# Nanobody variants against a bacterial EfeO-type cupredoxin-like domain-containing protein

Target, an EfeO-type cupredoxin-like domain-containing protein: MVGCTKQTAAPTPGALNQNQAPSASNAVAIEGFVFTPQTLTVKIGTTVTWTNNHTAPHQIKSATFNSSLLTKGQSFTFTFNEVGTYDYVCAIHSNMKGKIIVN

Starting nanobody, numbered sequentially along the chain: QVQLQESGGGLVQAGGSLRLSCAAAGRTSSIVSMGWFRQAPGKEREFVGTMMWSGGTTYYADSVKGRFIISRDNAKNTVYLQMNSLKPEDTAVYYCAAIVQYSPSSPQREYWGQGTQVTVSS

The two are predicted to dock like this:
């Protein structure tokens, strides 16, 4: 089970907090009940970091990776070692949807 | 389209208890969760705890786990925050928040109360 054991991986973030994160970026921001970018494309072996910048708590949930509760400023990481498409949601706000595409 | 009214704040000695209430009015049928945030002077507003309206699952900030308990009264659209073993660092304005989603495809919306002061004296 891929639970919280991968939270300690420290990626090199590609996100520059522009309106459009680069497709090679390894960072997802949680802002205003959305994941930014909503779809992130990475290469195999990439560690992705989610950071909660919202006052509301969030929790990443998927078939493959799950975070603990993230309050403002907290982060979760996961390393993707298999190609594929990984859909995820916020466990608390289930209409918040995101996707990682691994090539 | 949802109005929230907190009550129950006040002055209490350290180690004491206090119960806050938050009553929701308006378009309450689409509430997803109700919960509590707090803001001490000079600090950013921080999460305290929340309850999912379906199923009653609760989430708490680490700083309050085991001391604060969220409960609700569905008949009154009211959420409560039972605060036990209060410490001076719990002193803050406590805000009720409701997350509302009117349809599965609609964005979630946040509604906030005006806040109620809790002061914990040593």
């Amino acid at each position: 089970m891929v639970g919280c054991t991968k939270q300690t991986a420290a990626p090199t973030p590609g996100a520059l907090n522009q309106n459009q994160a680069p497709s090679a970026s390894n960072a997802v921001a949680i802002e205003g009940f959305v994941f930014t970018p909503q779809t992130l494309t990475v290469k195999i072996g990439t560690t992705v970091t989610w950071t909660n910048n919202h006052t509301a708590p969030h929790q990443i949930k998927s078939a493959t990776f799950n975070s603990s509760l993230l309050t403002k400023g907290q982060s979760f990481t996961f390393t993707f070692n298999e190609v594929g498409t990984y859909d995820y949601v916020c466990a608390i706000h289930s209409n918040m949807k995101g996707k990682i595409i691994v090539n | 389209q949802v109005q929230l009214q907190e009550s129950g704040g006040g002055l209490v000695q350290a180690g004491g208890s206090l119960r806050l209430s938050c009553a929701a009015a308006g378009r309450t049928s689409s509430i997803v969760s109700m919960g509590w945030f707090r803001q001490a002077p000079g600090k950013e507003r921080e999460f305290v705890g929340t309850m999912m309206w379906s199923g009653g699952t609760t989430y708490y900030a680490d700083s309050v786990k085991g001391r604060f308990i969220i409960s609700r009264d569905n008949a009154k659209n009211t959420v409560y925050l039972q605060m036990n073993s209060l410490k001076p660092e719990d002193t803050a304005v406590y805000y009720c928040a409701a997350i509302v989603q009117y349809s599965p495809s609609s964005p979630q919306r946040e509604y906030w109360g005006q806040g109620t002061q809790v002061t914990v004296s040593s």

All structures and outcomes here come from computation, and no affinity has been measured.

## 1. Isoleucine 99 to tyrosine

Mutating the nanobody's isoleucine 99 to tyrosine, in CDR3, makes predicted binding weaker. Ile99 rests against the target's Phe33, whereas the variant cannot be placed reliably on the target. The larger ring may not fit where the compact aliphatic side chain does. The starting design remains the parent sequence.

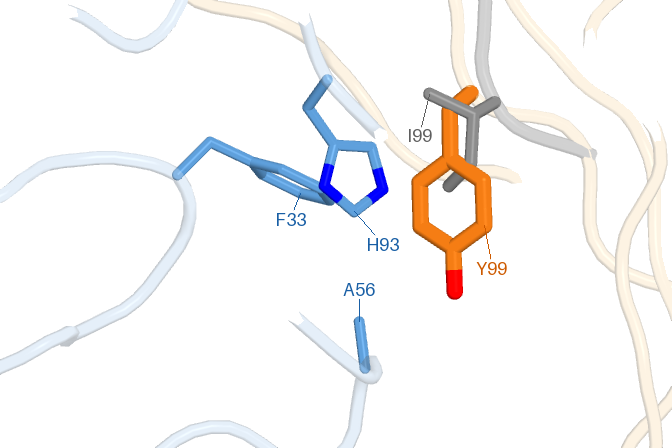
Isoleucine 99 to tyrosine near target Phe33, Ala56 and His93, with the old side chain gray, the new one orange and target residues blue. In every panel, a dashed line is a polar contact in that particular model; the text follows the consensus of the predictions, so the two can differ.

## 2. Glutamate 110 to methionine

Changing CDR3 glutamate 110 to methionine gives a poorer predicted binder. Glu110 also lies against target Phe33. Methionine might seem a natural partner for that ring, but the modelled complex becomes uncertain, which hints that the carboxylate has a role of its own. Glutamate stays.

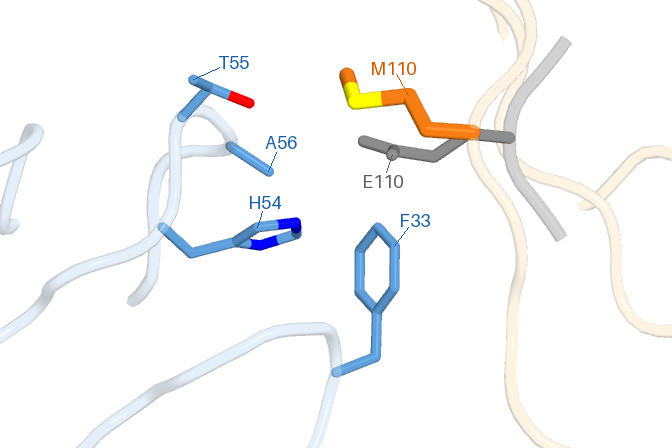
Glutamate 110 to methionine beside target Phe33, His54, Thr55 and Ala56.

## 3. Proline 104 to histidine

With proline 104 to histidine, also in CDR3, the prediction is essentially unchanged. Both side chains only graze target Asn95, so this position probably contributes little. The mutation is not carried forward.

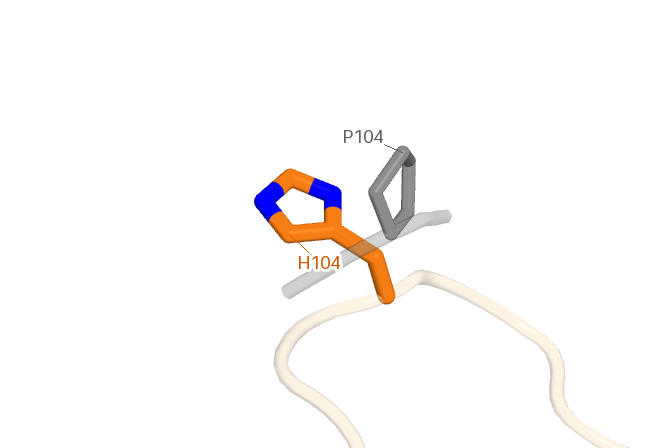
Proline 104 to histidine, with no target residue close enough to be drawn.

## 4. Threonine 50 to leucine and methionine 52 to leucine

The CDR2 variant combining threonine 50 to leucine with methionine 52 to leucine comes out ahead in the prediction. Thr50 has no consistent partner, while Leu50 reaches target Pro57 and Ile92. Position 52 goes from firm to marginal contact with Ile92, and the nanobody's Gln101 loses target Asn95.

The new nonpolar contact plausibly outweighs these losses, although the two mutations are not tested separately. Both enter the parent sequence.

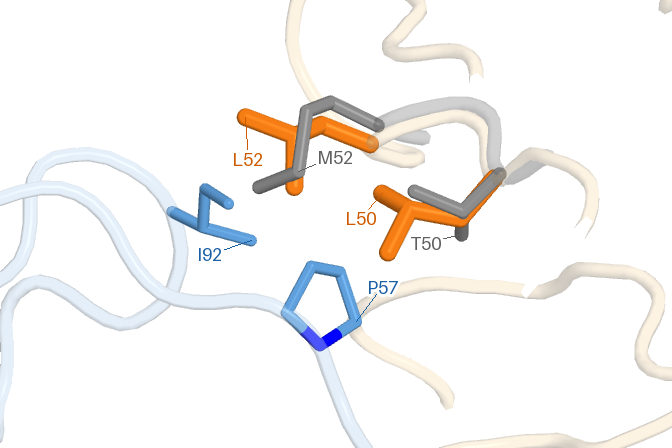
Threonine 50 to leucine and methionine 52 to leucine, with target Pro57 and Ile92.

## 5. Leucine 50 to proline and tyrosine 59 to histidine

Predicted binding is much weaker when leucine 50 to proline is paired with tyrosine 59 to histidine. In the parent sequence, these CDR2 residues cover a hydrophobic patch on the target: Leu50 meets Pro57 and Ile92, and Tyr59 meets Leu69 and Ile92. The variant has no dependable binding arrangement. Proline could distort the strand and histidine offers a smaller, more polar ring, but their effects cannot be separated. Neither is kept.

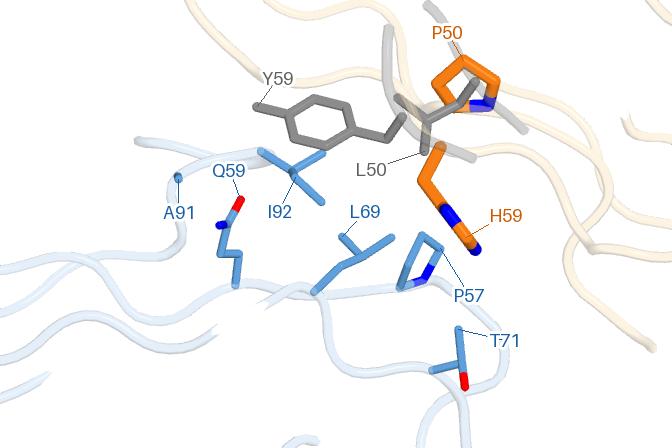
Leucine 50 to proline and tyrosine 59 to histidine, with target Pro57, Leu69 and Ile92 among the residues shown.

## 6. Leucine 50 to asparagine

On its own, leucine 50 to asparagine ranks far lower, and the nanobody's placement becomes uncertain. Asparagine resembles leucine in shape, but target Pro57 and Ile92 offer its amide no side-chain hydrogen bonds. Burying that polar group is probably costly, and leucine is retained.

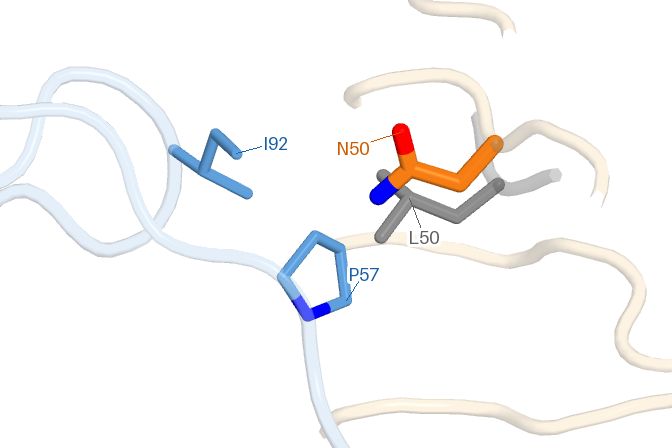
Leucine 50 to asparagine facing target Pro57 and Ile92.

## 7. Tyrosine 59 to arginine

The tyrosine 59 to arginine variant is a much poorer predicted binder. Arg59 forms a hydrogen bond to the target's Gln59 and keeps contact with Leu69, but loses Ile92. The polar gain apparently cannot replace a ring that spans both hydrophobic residues, and the parent sequence stands.

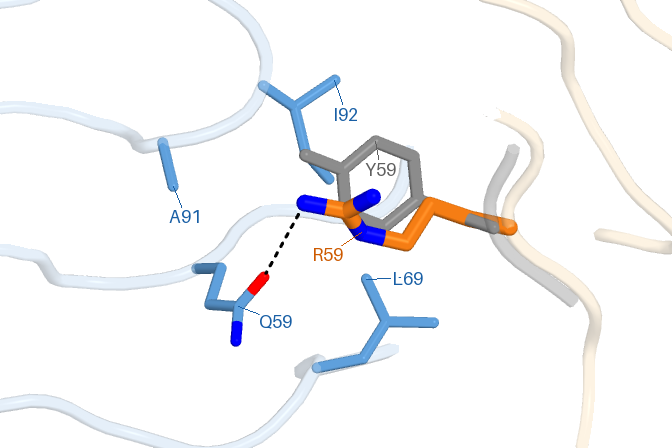
Tyrosine 59 to arginine near target Gln59, Leu69 and Ile92.

## 8. Leucine 52 to isoleucine and tyrosine 59 to leucine

Together, leucine 52 to isoleucine and tyrosine 59 to leucine come out far behind in the prediction. Position 52 loses its faint contact with target Ile92. Leu59 still meets Ile92 but misses target Leu69, which also loses contact with the nanobody's framework residue Phe47. Hydrophobicity without the ring's reach may be insufficient, though either mutation could contribute. Both are discarded.

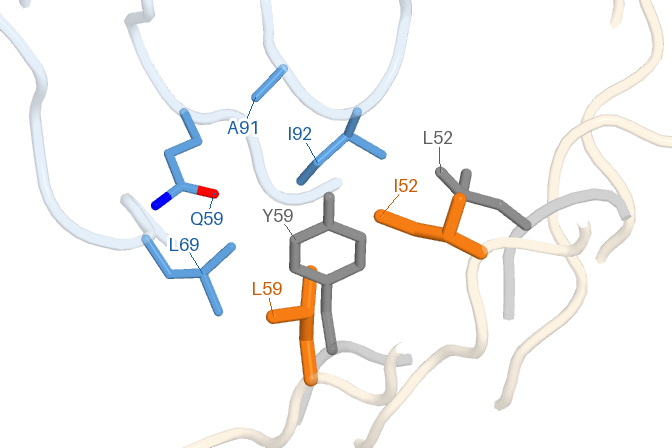
Leucine 52 to isoleucine and tyrosine 59 to leucine, with target Gln59, Leu69, Ala91 and Ile92.

## 9. Tyrosine 59 to lysine

Mutating tyrosine 59 to lysine leaves predicted binding much weaker. Like arginine, lysine hydrogen-bonds to target Gln59, but it keeps Ile92 and gives up Leu69. Each flexible, charged side chain thus covers only part of the surface that tyrosine covers, a likely reason both fall behind. Tyrosine stays.

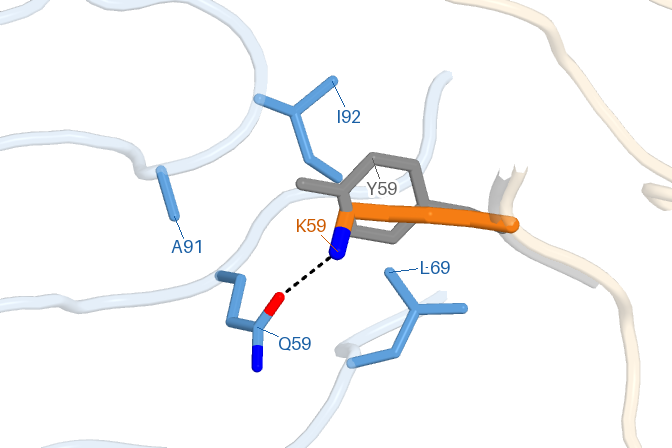
Tyrosine 59 to lysine beside target Gln59, Leu69 and Ile92.

## 10. Tyrosine 59 to valine

With tyrosine 59 to valine, the design ranks far lower. The prediction no longer settles on a trustworthy complex, so new contacts cannot be assigned. Valine is nonpolar but presumably too short to bridge target Leu69 and Ile92. The parent sequence is unchanged.

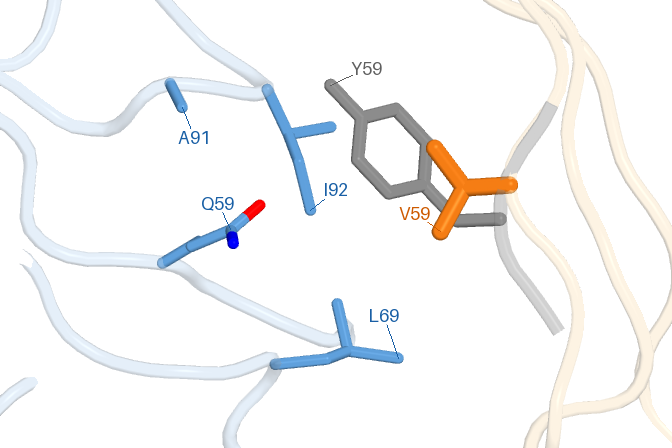
Tyrosine 59 to valine, shown with target Leu69, Ala91 and Ile92.

## 11. Leucine 50 to isoleucine

The leucine 50 to isoleucine variant comes out behind in the prediction. Ile50 only skims target Pro57 and Ile92, where leucine sits firmly. The two are isomers, so shape is the likely cause: isoleucine branches next to the backbone, while leucine carries its bulk farther out. Leucine remains.

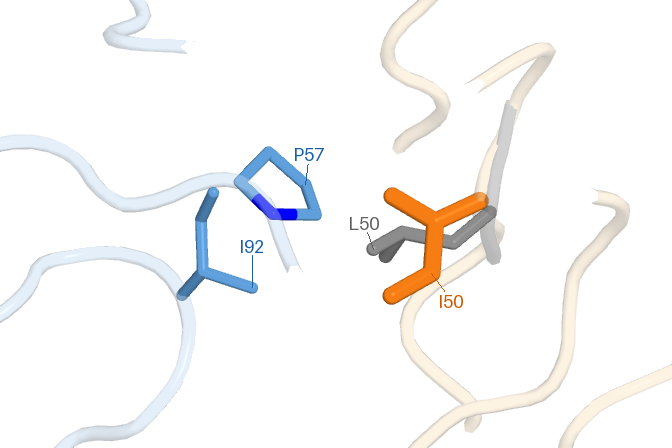
Leucine 50 to isoleucine opposite target Pro57 and Ile92.

## 12. Serine 33 to glutamate

Predicted binding is stronger with the CDR1 mutation serine 33 to glutamate. Ser33 makes no lasting contact with the target, whereas Glu33 hydrogen-bonds to target His93. The longer side chain appears to bring an acceptor within reach of the histidine without sacrificing an existing contact. Glu33 joins Leu50 and Leu52 in the parent sequence.

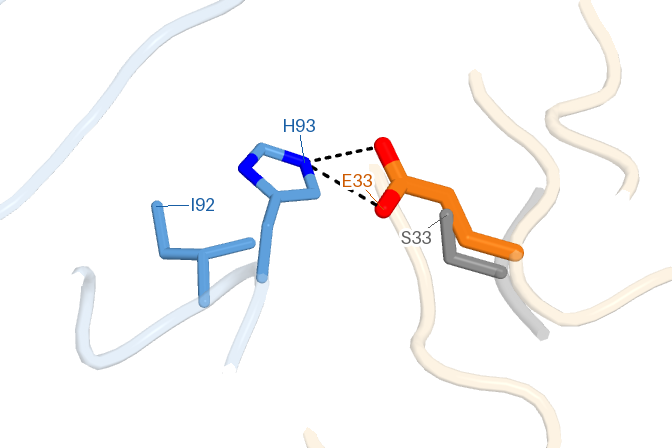
Serine 33 to glutamate near target Ile92 and His93.

## 13. Glutamine 108 to tyrosine

Changing CDR3 glutamine 108 to tyrosine yields a better predicted binder. In the parent sequence, Gln108 contacts target Phe33. Tyr108 keeps that contact, extends across His93 and Asn95, and hydrogen-bonds to the backbone of Asn95. A broad ring with a polar tip seems well matched to this partly aromatic, partly polar surface. The mutation is carried forward.

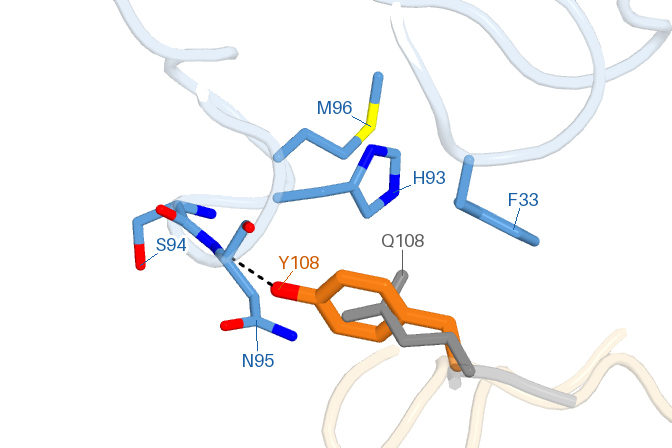
Glutamine 108 to tyrosine, with target Phe33, His93 and Asn95 among the residues shown.

## 14. Leucine 52 to valine and tyrosine 59 to asparagine

The combination of leucine 52 to valine and tyrosine 59 to asparagine ranks lower. Val52 falls out of contact with target Ile92, and Asn59 loses Leu69 while only brushing Ile92. The nanobody's Leu50 also slips away from Ile92. Thinner coverage of the hydrophobic patch is a plausible explanation, and neither mutation is adopted.

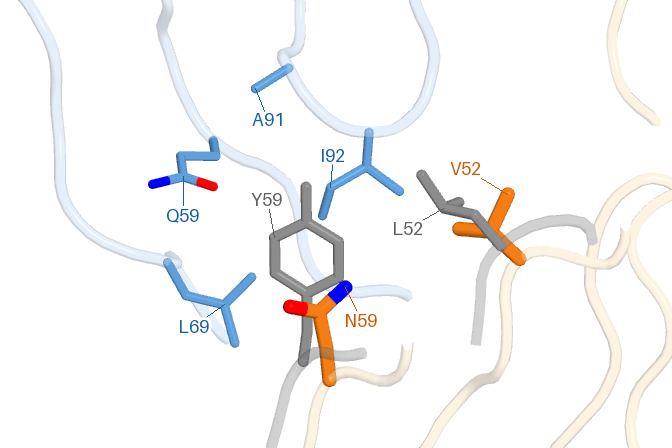
Leucine 52 to valine and tyrosine 59 to asparagine near target Gln59, Leu69 and Ile92.

## 15. Leucine 50 to tyrosine and serine 105 to asparagine

Pairing leucine 50 to tyrosine with serine 105 to asparagine produces a much poorer predicted binder. Tyr50 retains target Pro57 but loses Ile92. In CDR3, Asn105 gains a glancing contact with target Asn95 where serine has none. The ring may be too bulky for position 50, although this variant does not isolate it. The parent sequence stands.

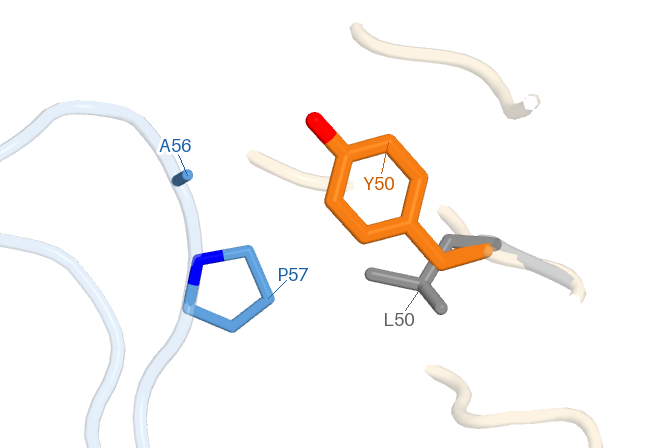
Leucine 50 to tyrosine near target Ala56 and Pro57, with the old binder laid onto the new pose.

## 16. Leucine 52 to valine

Taken alone, leucine 52 to valine ranks about level with the parent sequence. Either residue touches target Ile92 only lightly. The nanobody's Glu33 gains packing against His93, while its Leu50 loses Ile92. This result points to the replacement of Tyr59 as the main cost in variant 14, and suggests that losing the contact between Leu50 and Ile92 need not be harmful by itself. Leu52 is kept.

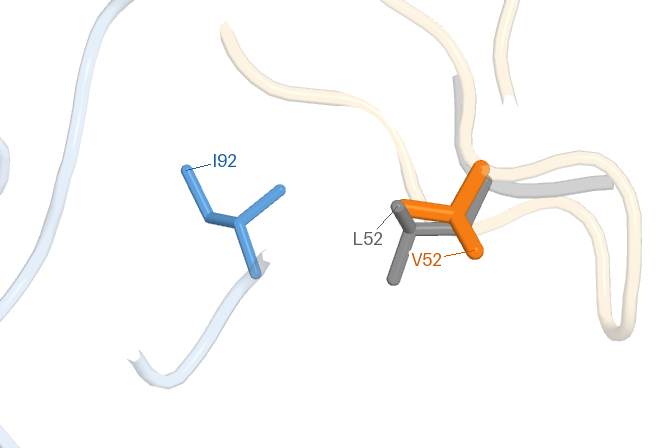
Leucine 52 to valine next to target Ile92.

## 17. Leucine 52 to asparagine and tyrosine 108 to proline

When leucine 52 to asparagine accompanies tyrosine 108 to proline, predicted binding is weaker. Asn52 preserves the marginal contact with target Ile92. Pro108 retains Phe33 but gives up His93 and Asn95, including the backbone hydrogen bond. The nanobody's Phe47 also loses target Thr71, and its Leu50 loses Ile92. The larger change in contacts is at position 108, making it the likelier cause, though this is not isolated. Neither mutation is retained.

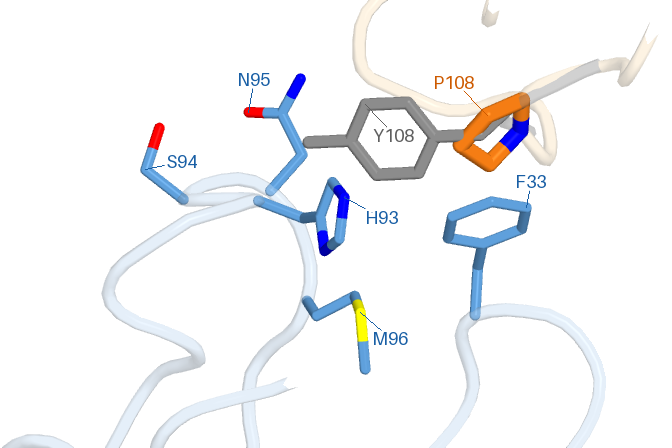
Tyrosine 108 to proline, shown with target Phe33, His93 and Asn95.

## 18. Leucine 50 to proline and tyrosine 108 to glutamate

The variant carrying leucine 50 to proline and tyrosine 108 to glutamate falls far behind in the prediction. It alters both the leucine facing target Pro57 and Ile92 and the ring covering Phe33, His93 and Asn95, and no reliable complex emerges. Disturbing two separate contact regions may explain the large drop, but the share of each is unknown. The parent sequence is retained.

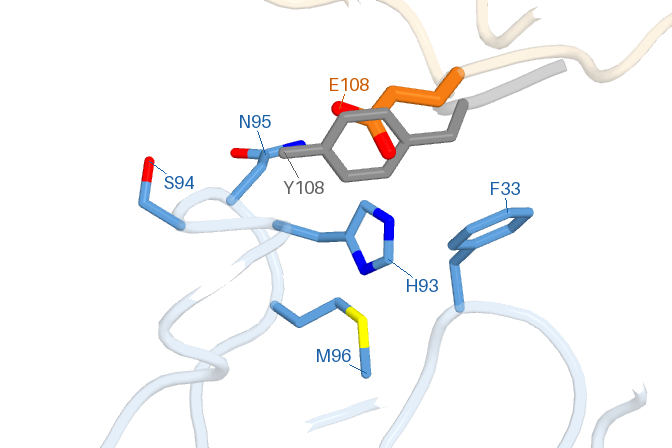
Tyrosine 108 to glutamate near target Phe33, His93 and Asn95, with the variant laid onto the earlier design's pose.

## 19. Tyrosine 108 to methionine and glutamate 110 to tyrosine

With tyrosine 108 to methionine and glutamate 110 to tyrosine, the design ranks lower. Met108 keeps target Phe33 and His93 but loses Asn95 and its backbone hydrogen bond. Tyr110 keeps Phe33 and adds Ala56, yet lacks the hydrogen bond that Glu110 makes to target His54 in this parent sequence. The nanobody's Leu50 again loses Ile92. The added packing seems not to repay the lost polar contacts, and both mutations are dropped.

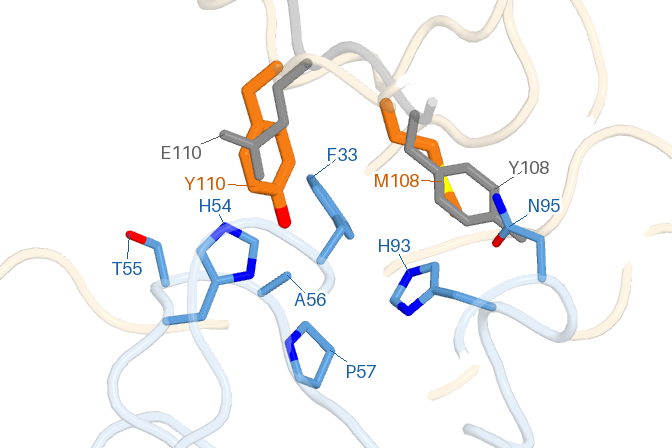
Tyrosine 108 to methionine and glutamate 110 to tyrosine, with target Phe33, His54, Ala56, His93 and Asn95 among the residues shown.

## Final design and the target's preferences

The best design is variant 13, which carries serine 33 to glutamate, threonine 50 to leucine, methionine 52 to leucine and glutamine 108 to tyrosine. Its predicted binding is much stronger than that of the starting nanobody, and its interface is modelled with confidence.

Final sequence: QVQLQESGGGLVQAGGSLRLSCAAAGRTSSIVEMGWFRQAPGKEREFVGLMLWSGGTTYYADSVKGRFIISRDNAKNTVYLQMNSLKPEDTAVYYCAAIVQYSPSSPYREYWGQGTQVTVSS

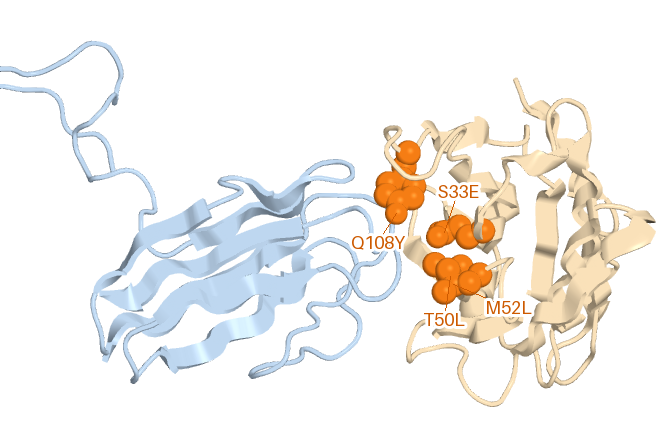
The whole final complex, with the target pale blue, the binder pale orange and side chains that differ from the start as orange spheres.

The predictions favor well-fitted nonpolar cover for the target's loop residues Pro57, Leu69 and Ile92. In the nanobody, this means leucine at 50 and tyrosine at 59, with position 52 accepting leucine or valine. Around target Phe33, His93 and Asn95, they favor isoleucine at 99 and tyrosine at 108, which supplies both packing and a backbone hydrogen bond. Glutamates at nanobody positions 33 and 110 pair with target His93 and His54, respectively.

The nanobody's framework adds contacts that no variant tests directly. Its Phe37 lies against target Thr55 and Ala56, its Phe47 against Pro57, Leu69 and Thr71, and its Glu44 forms a salt bridge with Lys72.

The predictions disfavor asparagine or isoleucine at nanobody position 50, tyrosine at 99 and methionine at 110. Every variant that replaces Tyr59 or Tyr108 also ranks lower, although many carry a second mutation. New hydrogen bonds are favored where they add to existing packing, as at 33 and 108, and are best avoided where they cost hydrophobic coverage, as with arginine or lysine at 59.